Designing a minibinder for a Chloroflexota response regulatory domain

A leucine on one of the target's helices lies at the middle of this binding site, flanked by isoleucines, a proline and several glutamines. The target is a response regulatory domain-containing protein from Chloroflexota, and the binder is a 73-residue miniprotein that meets it with its first and third helices. Every structure here is modelled, and every effect on binding comes from a computed interface score rather than an experiment.

Target sequence: MSQPYAIVIEDDPQLSLIYITALQQAGFDAALDVNGDQYMTLLSAAEPDLVILDLHLPYADSGGVFDAIRAAAPKATIVVVTADFVKAKLFEGQADHVLIKPVSTGRLIRIAKAARGLE

Starting binder: SKLFLKEQQYLAFQQIVENYPGSEDLEKLFKKFKRVYNKYEKNPSEEDEEEMMEILQEFLKVLEELMAKKQRQ

Predicted starting complex, target first:
Amino acid sequence: MSQPYAIVIEDDPQLSLIYITALQQAGFDAALDVNGDQYMTLLSAAEPDLVILDLHLPYADSGGVFDAIRAAAPKATIVVVTADFVKAKLFEGQADHVLIKPVSTGRLIRIAKAARGLE
Amino acid sequence: SKLFLKEQQYLAFQQIVENYPGSEDLEKLFKKFKRVYNKYEKNPSEEDEEEMMEILQEFLKVLEELMAKKQRQ
Repeated sequence: MSQPYAIVIEDDPQLSLIYITALQQAGFDAALDVNGDQYMTLLSAAEPDLVILDLHLPYADSGGVFDAIRAAAPKATIVVVTADFVKAKLFEGQADHVLIKPVSTGRLIRIAKAARGLE
Repeated sequence: SKLFLKEQQYLAFQQIVENYPGSEDLEKLFKKFKRVYNKYEKNPSEEDEEEMMEILQEFLKVLEELMAKKQRQ
């Protein structure tokens, strides 16, 4: 009965701090992939209960990253964040949550706490 | 590791404070965080980890207020 675990994939220092702090407030242990190139290693080490995927990744294909996460952690809650309404529409039927930036920390905390309750 | 995550949080916090010059609330929170972080780095403890988390939670409230002001203006 371990602490719930989350992975945050985000290259912006300000946003990563906001997301990690919100997840920790919701009771999650969290790991950070700054460049979109550590998520496979993090996934193989432990299956997350929640993943935050920022679609703005300058060095990675966010669609490919999403597909890899879903395949490796099929039960995880995947929260996609983006400032791009077109990209948001592309993920609405696939991600568990699609959030338009700027993301309210209160909304993120509520999503994370709800994900704990579904386990 | 926990230390790696705290180091990333420290660096991000520092950058944010530099982006909001003149915010006494952010500066005071960062000074407090820096003091606890320096102690934690030398001798990790659960007590200091919780204190840093509490500081970050207050920091988020202040930051969101500052961001909301910029959006309204």

The central leucine is the target's L17. Each mutant is made from the template, the best design up to that point, and compared with it. All changes are in the binder.

What happens when A12->L enlarges a side chain on the first helix?

Result: The mutant is predicted to bind better and becomes the template. Alanine reaches only the target's P13 and L17, while leucine also meets S16, I20 and L32. It probably fills a largely hydrophobic patch that a methyl group leaves uncovered.

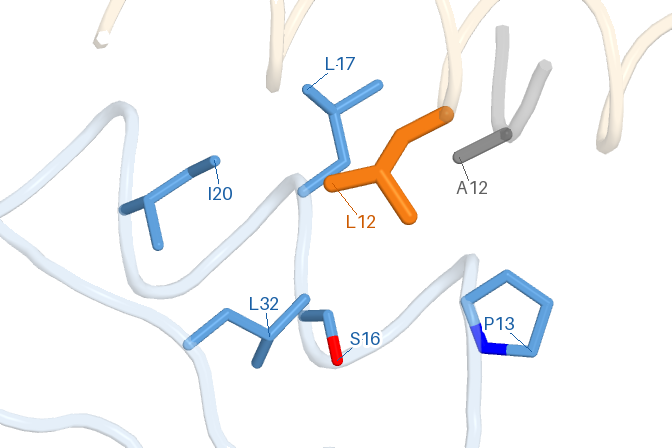
A12->L beside the target's P13, S16, L17, I20 and L32, with the old side chain gray, the new one orange and target residues blue. Each close-up shows one of several predicted models, with close polar atoms joined by dashes; the text goes by what most predictions agree on, which may be fewer bonds.

How does Q9->L, a turn earlier on that helix, fare?

Result: It ranks far lower and is dropped. Glutamine lies against the target's L17 and I20 and hydrogen-bonds to T21 and Q24, whereas leucine keeps only the I20 contact. A purely hydrocarbon side chain cannot satisfy those polar partners, which likely explains the loss.

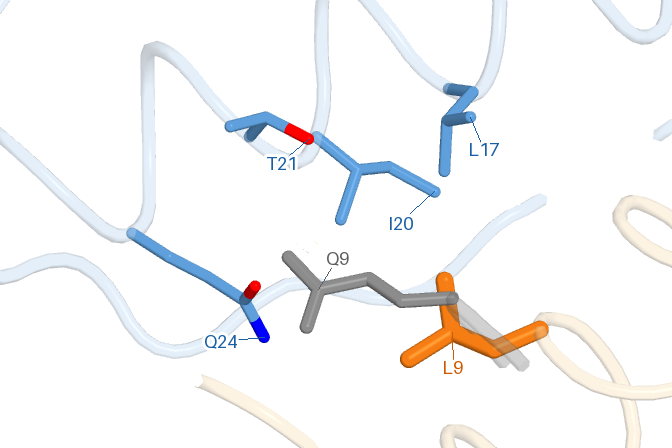
Q9->L with the target's L17, I20, T21 and Q24.

What comes of pairing L5->A on the first helix with Q57->S on the third?

Result: The pair underperforms in silico, so the template stays. Leucine rests on the target's I20 and Q24, but alanine only grazes Q24. Serine preserves glutamine's hydrogen bond to the target's Q25. Lost packing at position 5 is a plausible cause, though the two effects cannot be separated.

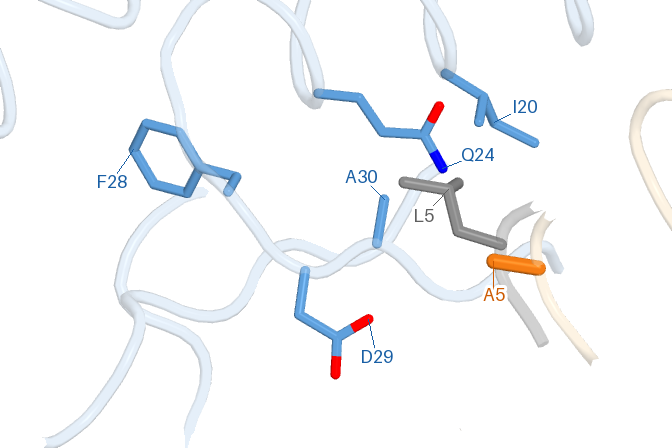
L5->A near the target's I20, Q24, F28, D29 and A30.

Does Q8->M, on the first helix, make a difference?

Result: The mutant ranks about level and is not kept. Glutamine hydrogen-bonds to the backbone of the target's A30 and L32, on a strand, while methionine leans on L32. Hydrophobic contact may roughly make up for the lost bonds.

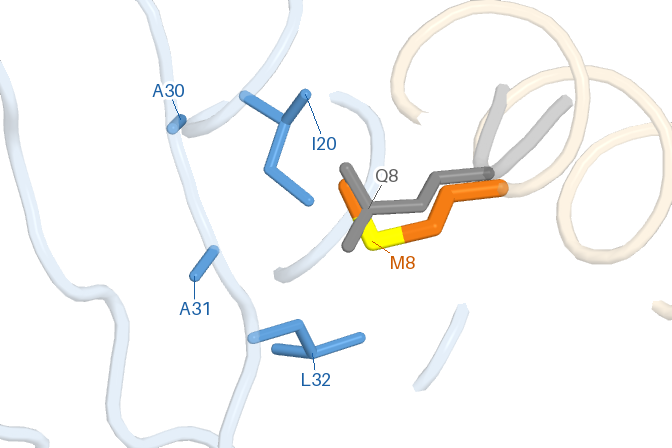
Q8->M with the target's I20, A30, A31 and L32.

What about L5->I together with Q15->R, both on the first helix?

Result: This is expected to be a much weaker binder and is set aside. In the template, L5 touches the target's I20 and Q24, and Q15 touches P13. The mutant cannot be placed reliably on the target, so there are no new contacts to assign the loss to either change.

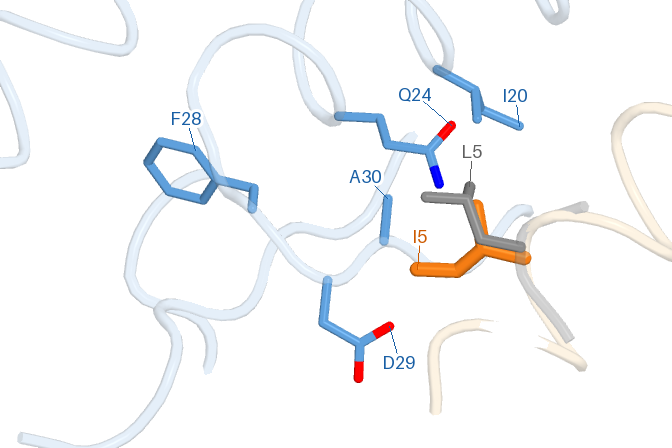
L5->I near the target's I20, Q24, F28, D29 and A30.

How do the aromatic changes L5->Y and L60->F perform?

Result: The mutant is far inferior by the score and is discarded. The binder's L5 sits at the target's I20 and Q24, and L60, on the third helix, covers L17, I18 and T21. One or both rings may be too bulky, but the modelled complex is too uncertain to show it.

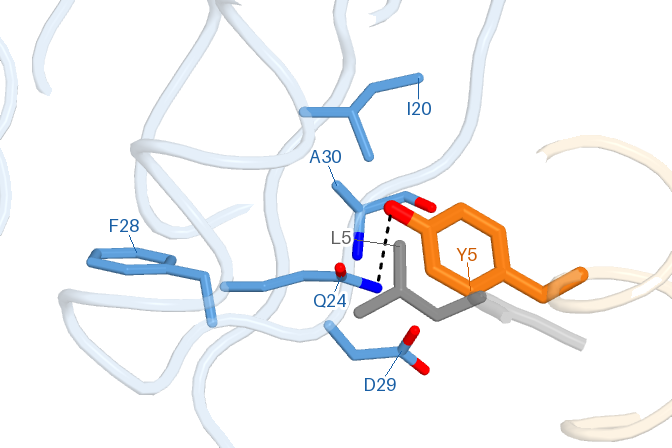
L5->Y near the target's I20, Q24, F28, D29 and A30.

What follows from L12->F combined with the loop change Y20->H?

Result: Predicted binding is much worse, and the template stands. L12 fills the patch between the target's P13 and L32, while Y20 lies along Q14 and hydrogen-bonds to it. No dependable arrangement emerges for the mutant. Phenylalanine might overfill the patch, but histidine could also be responsible.

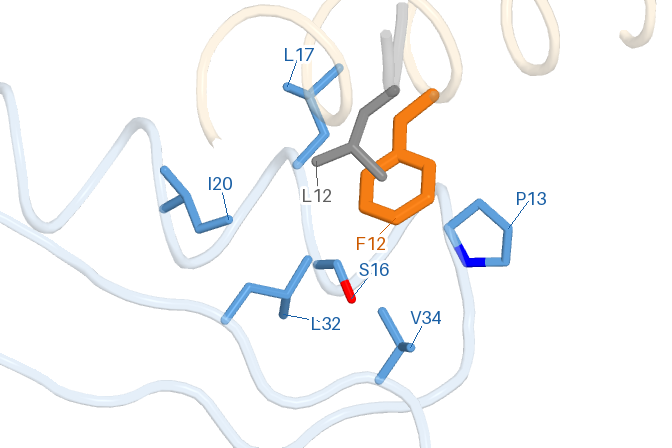
L12->F among the target's P13, S16, L17, I20, L32 and V34.

What do F59->H and L63->R do on the third helix?

Result: Together they rank far lower and are left behind. Histidine still touches the target's L17, as phenylalanine does. Arginine retains leucine's contact with Q14, adds a hydrogen bond to it and reaches I18. These gains do not explain the drop; placing polar groups against L17 and I18 may cost more than they return.

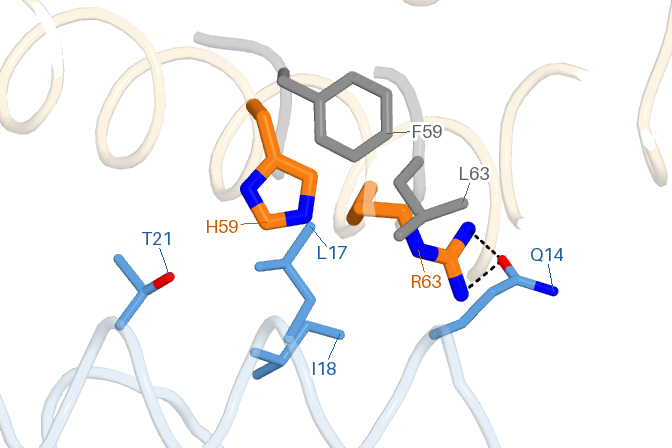
F59->H and L63->R with the target's Q14, L17, I18 and T21.

How does the binder respond to Q9->K?

Result: It underperforms heavily in silico, so glutamine stays. With lysine, the model finds no trustworthy fit to replace the contacts with the target's L17, I20, T21 and Q24. Glutamine's neutral amide can both donate and accept hydrogen bonds, which neither lysine nor leucine can do, and that may be what this spot needs.

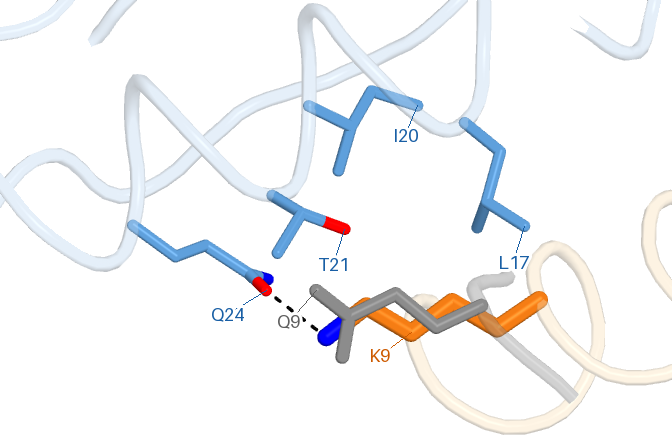
Q9->K with the target's L17, I20, T21 and Q24.

What is the effect of K6->R, near the start of the first helix?

Result: The mutant is predicted to bind worse and is not adopted. Both side chains hydrogen-bond to the target's Q24, so the local contact offers no explanation. Elsewhere the binder's S1, L12 and M53 lose contacts with the target's D29, I20 and Q25 respectively, suggesting a small shift in fit.

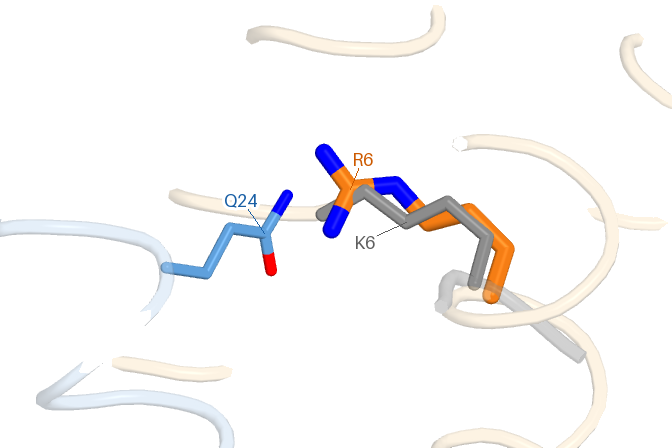
K6->R beside the target's Q24.

What does L5->I do on its own?

Result: The score is essentially unchanged, and leucine is retained. Isoleucine keeps the contact with the target's I20 and trades Q24 for A30. Since this change is tolerated, the earlier large loss points to Q15->R, alone or in combination with it.

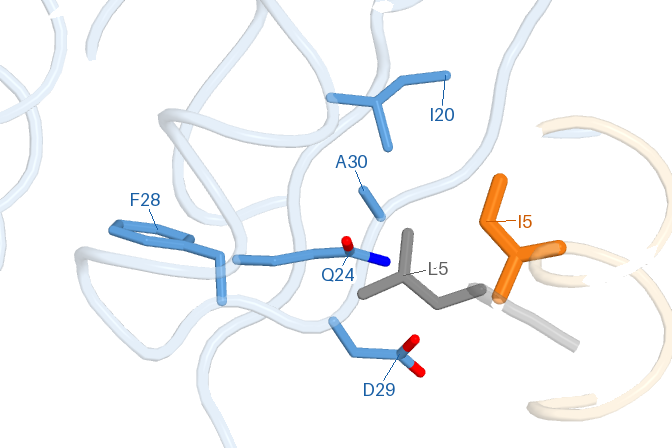
L5->I with the target's I20, Q24, F28, D29 and A30.

How does Q9->K fare alongside M53->F on the third helix?

Result: The pair ranks far lower and is dropped. Methionine lies across the target's T21, Q24 and Q25, but the mutant's placement is too doubtful to say what phenylalanine does. Q9->K causes a large loss by itself, so this shows only that M53->F does not rescue it.

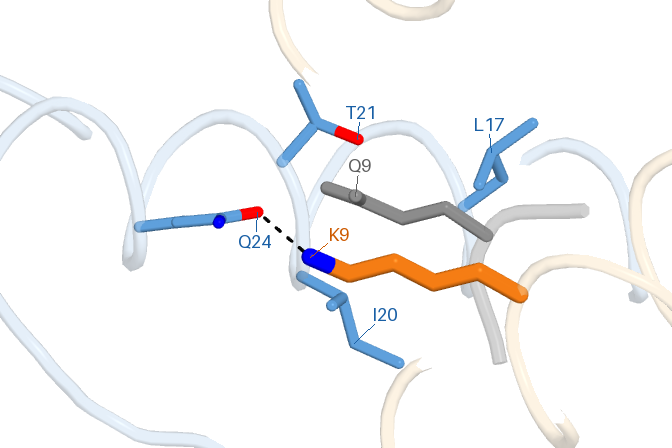
Q9->K near the target's L17, I20, T21 and Q24.

What happens with K2->Y and F4->N in the binder's N-terminal loop?

Result: The mutant outperforms the template in silico and replaces it. Neither lysine nor tyrosine holds a steady target contact in this comparison, and asparagine gives up phenylalanine's faint touch on the target's A30. The binder's L5 moves from the target's I20 toward D29 and A30, so the benefit may be indirect, and neither change can claim it alone.

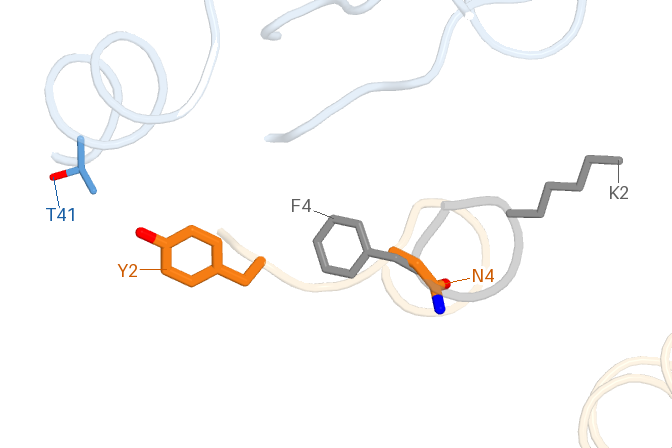
K2->Y and F4->N, with the old binder laid onto the new pose and the target's T41 drawn.

What does Q57->L do on the third helix?

Result: This is expected to be a stronger binder and is carried forward. Glutamine's hydrogen bond to the target's Q25 goes, and leucine only brushes T21, Q25 and T105. Meanwhile the binder's L5 regains the target's I20, and E64 hydrogen-bonds to the backbone of T105. The gain may come from this reseating more than from leucine's own contacts.

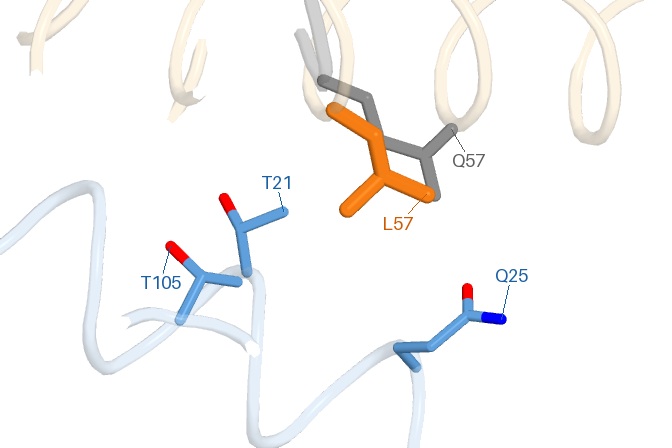
Q57->L with the target's T21, Q25 and T105.

How do I16->V on the first helix and L56->P on the third work together?

Result: The pair is superior by the score and becomes the template. Valine keeps isoleucine's contacts with the target's P13 and Q14 but not L17. Proline gives up leucine's hold on L17 and T21, only skimming T21 and Q24. The binder's F13 now reaches L17, and M53's backbone bonds to the target's Q25. Smaller side chains may let the helices settle differently, though proline usually strains a helix and neither change is tested alone.

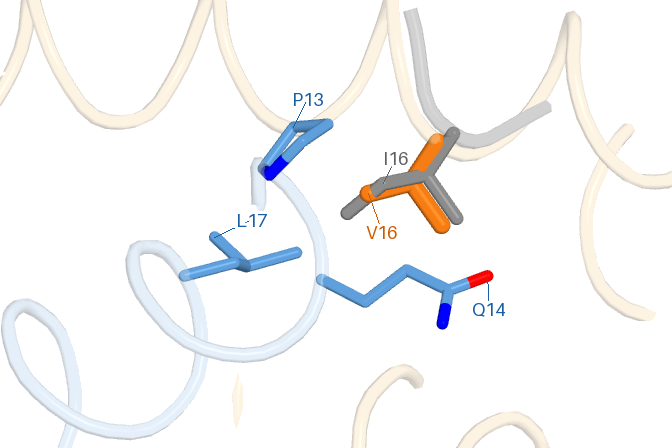
I16->V with the target's P13, Q14 and L17.

What about L63->Y, further along the third helix?

Result: It ranks lower, so leucine remains. Both residues lie against the target's Q14, and the larger ring gains no new partner. The contacts do not account for the decline.

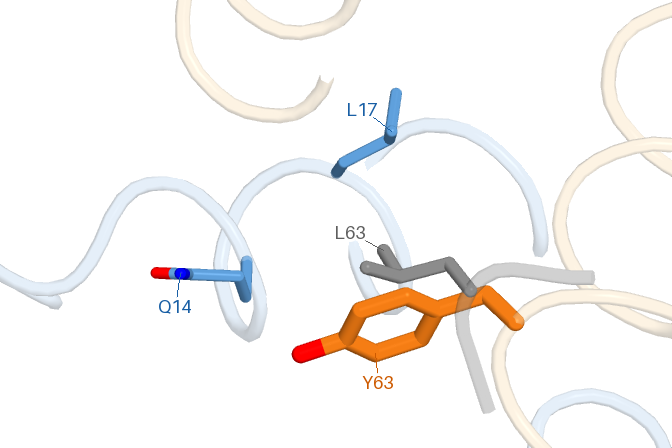
L63->Y with the target's Q14 and L17.

What comes of F13->M on the first helix with S23->D in a loop?

Result: Predicted binding is better, and this becomes the template. Methionine takes over phenylalanine's contact with the target's L17, and the binder's Q9 regains its own. Position 23 has no lasting target contact either way. A flexible methionine may fit around L17 more easily, but an indirect contribution from aspartate cannot be excluded.

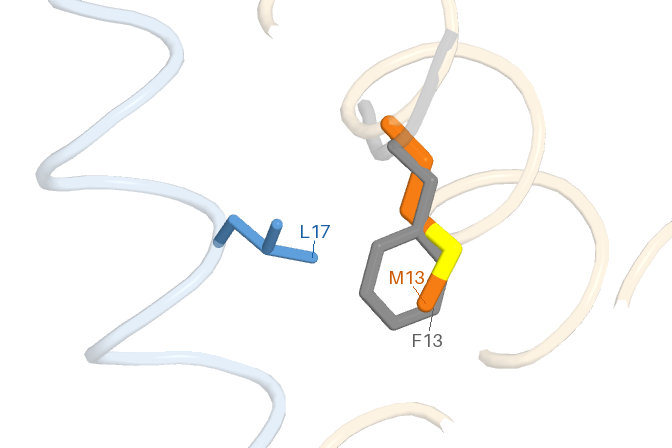
F13->M beside the target's L17.

Does removing a hydroxyl with Y20->F matter?

Result: The two designs rank about equally, and tyrosine is kept. Phenylalanine still lies against the target's Q14 but loses the hydrogen bond, which suggests that bond adds little.

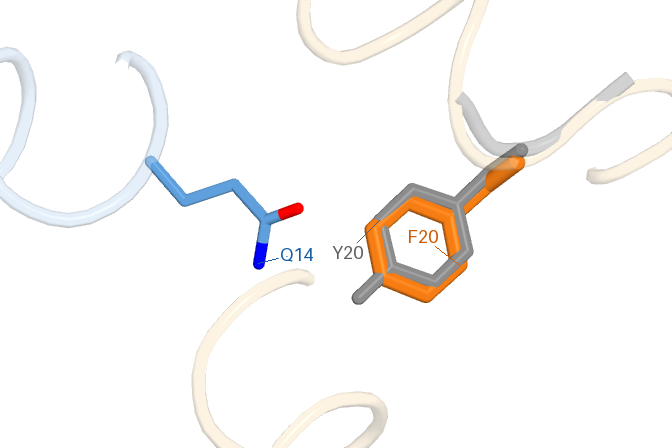
Y20->F beside the target's Q14.

The best design overall carries K2->Y, F4->N, A12->L, F13->M, I16->V, S23->D, L56->P and Q57->L. It ranks far higher than the start, and its predicted interface is confident. In this model, Y2 also hydrogen-bonds to the target's D29 and touches A31.

Final binder: SYLNLKEQQYLLMQQVVENYPGDEDLEKLFKKFKRVYNKYEKNPSEEDEEEMMEIPLEFLKVLEELMAKKQRQ

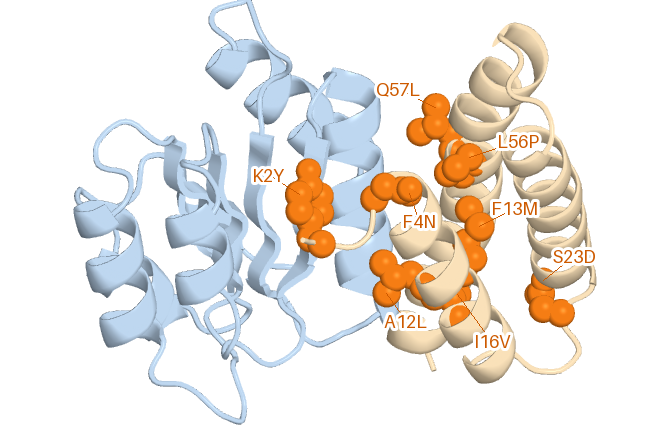
The whole final complex, with the target pale blue, the binder pale orange and side chains that differ from the start as orange spheres.

What does this target want from a binder? The predictions favor hydrophobic cover around its L17, I18 and I20, supplied by the binder's L12, M13, F59 and L60. The clearest preferences are leucine over alanine at position 12 and glutamine at position 9, where it bonds to the target's T21 and Q24. Toward the edges, they favor lysine over arginine at 6, leucine over glutamine at 57 and leucine over tyrosine at 63. They accept leucine or isoleucine at 5, glutamine or methionine at 8, and tyrosine or phenylalanine at 20.

The predictions argue against leucine or lysine at 9. With less certainty, because these changes come in pairs, they also disfavor arginine at 15, alanine or tyrosine at 5, aromatic rings at 12 and 60, histidine at 20, and polar replacements at 59 and 63.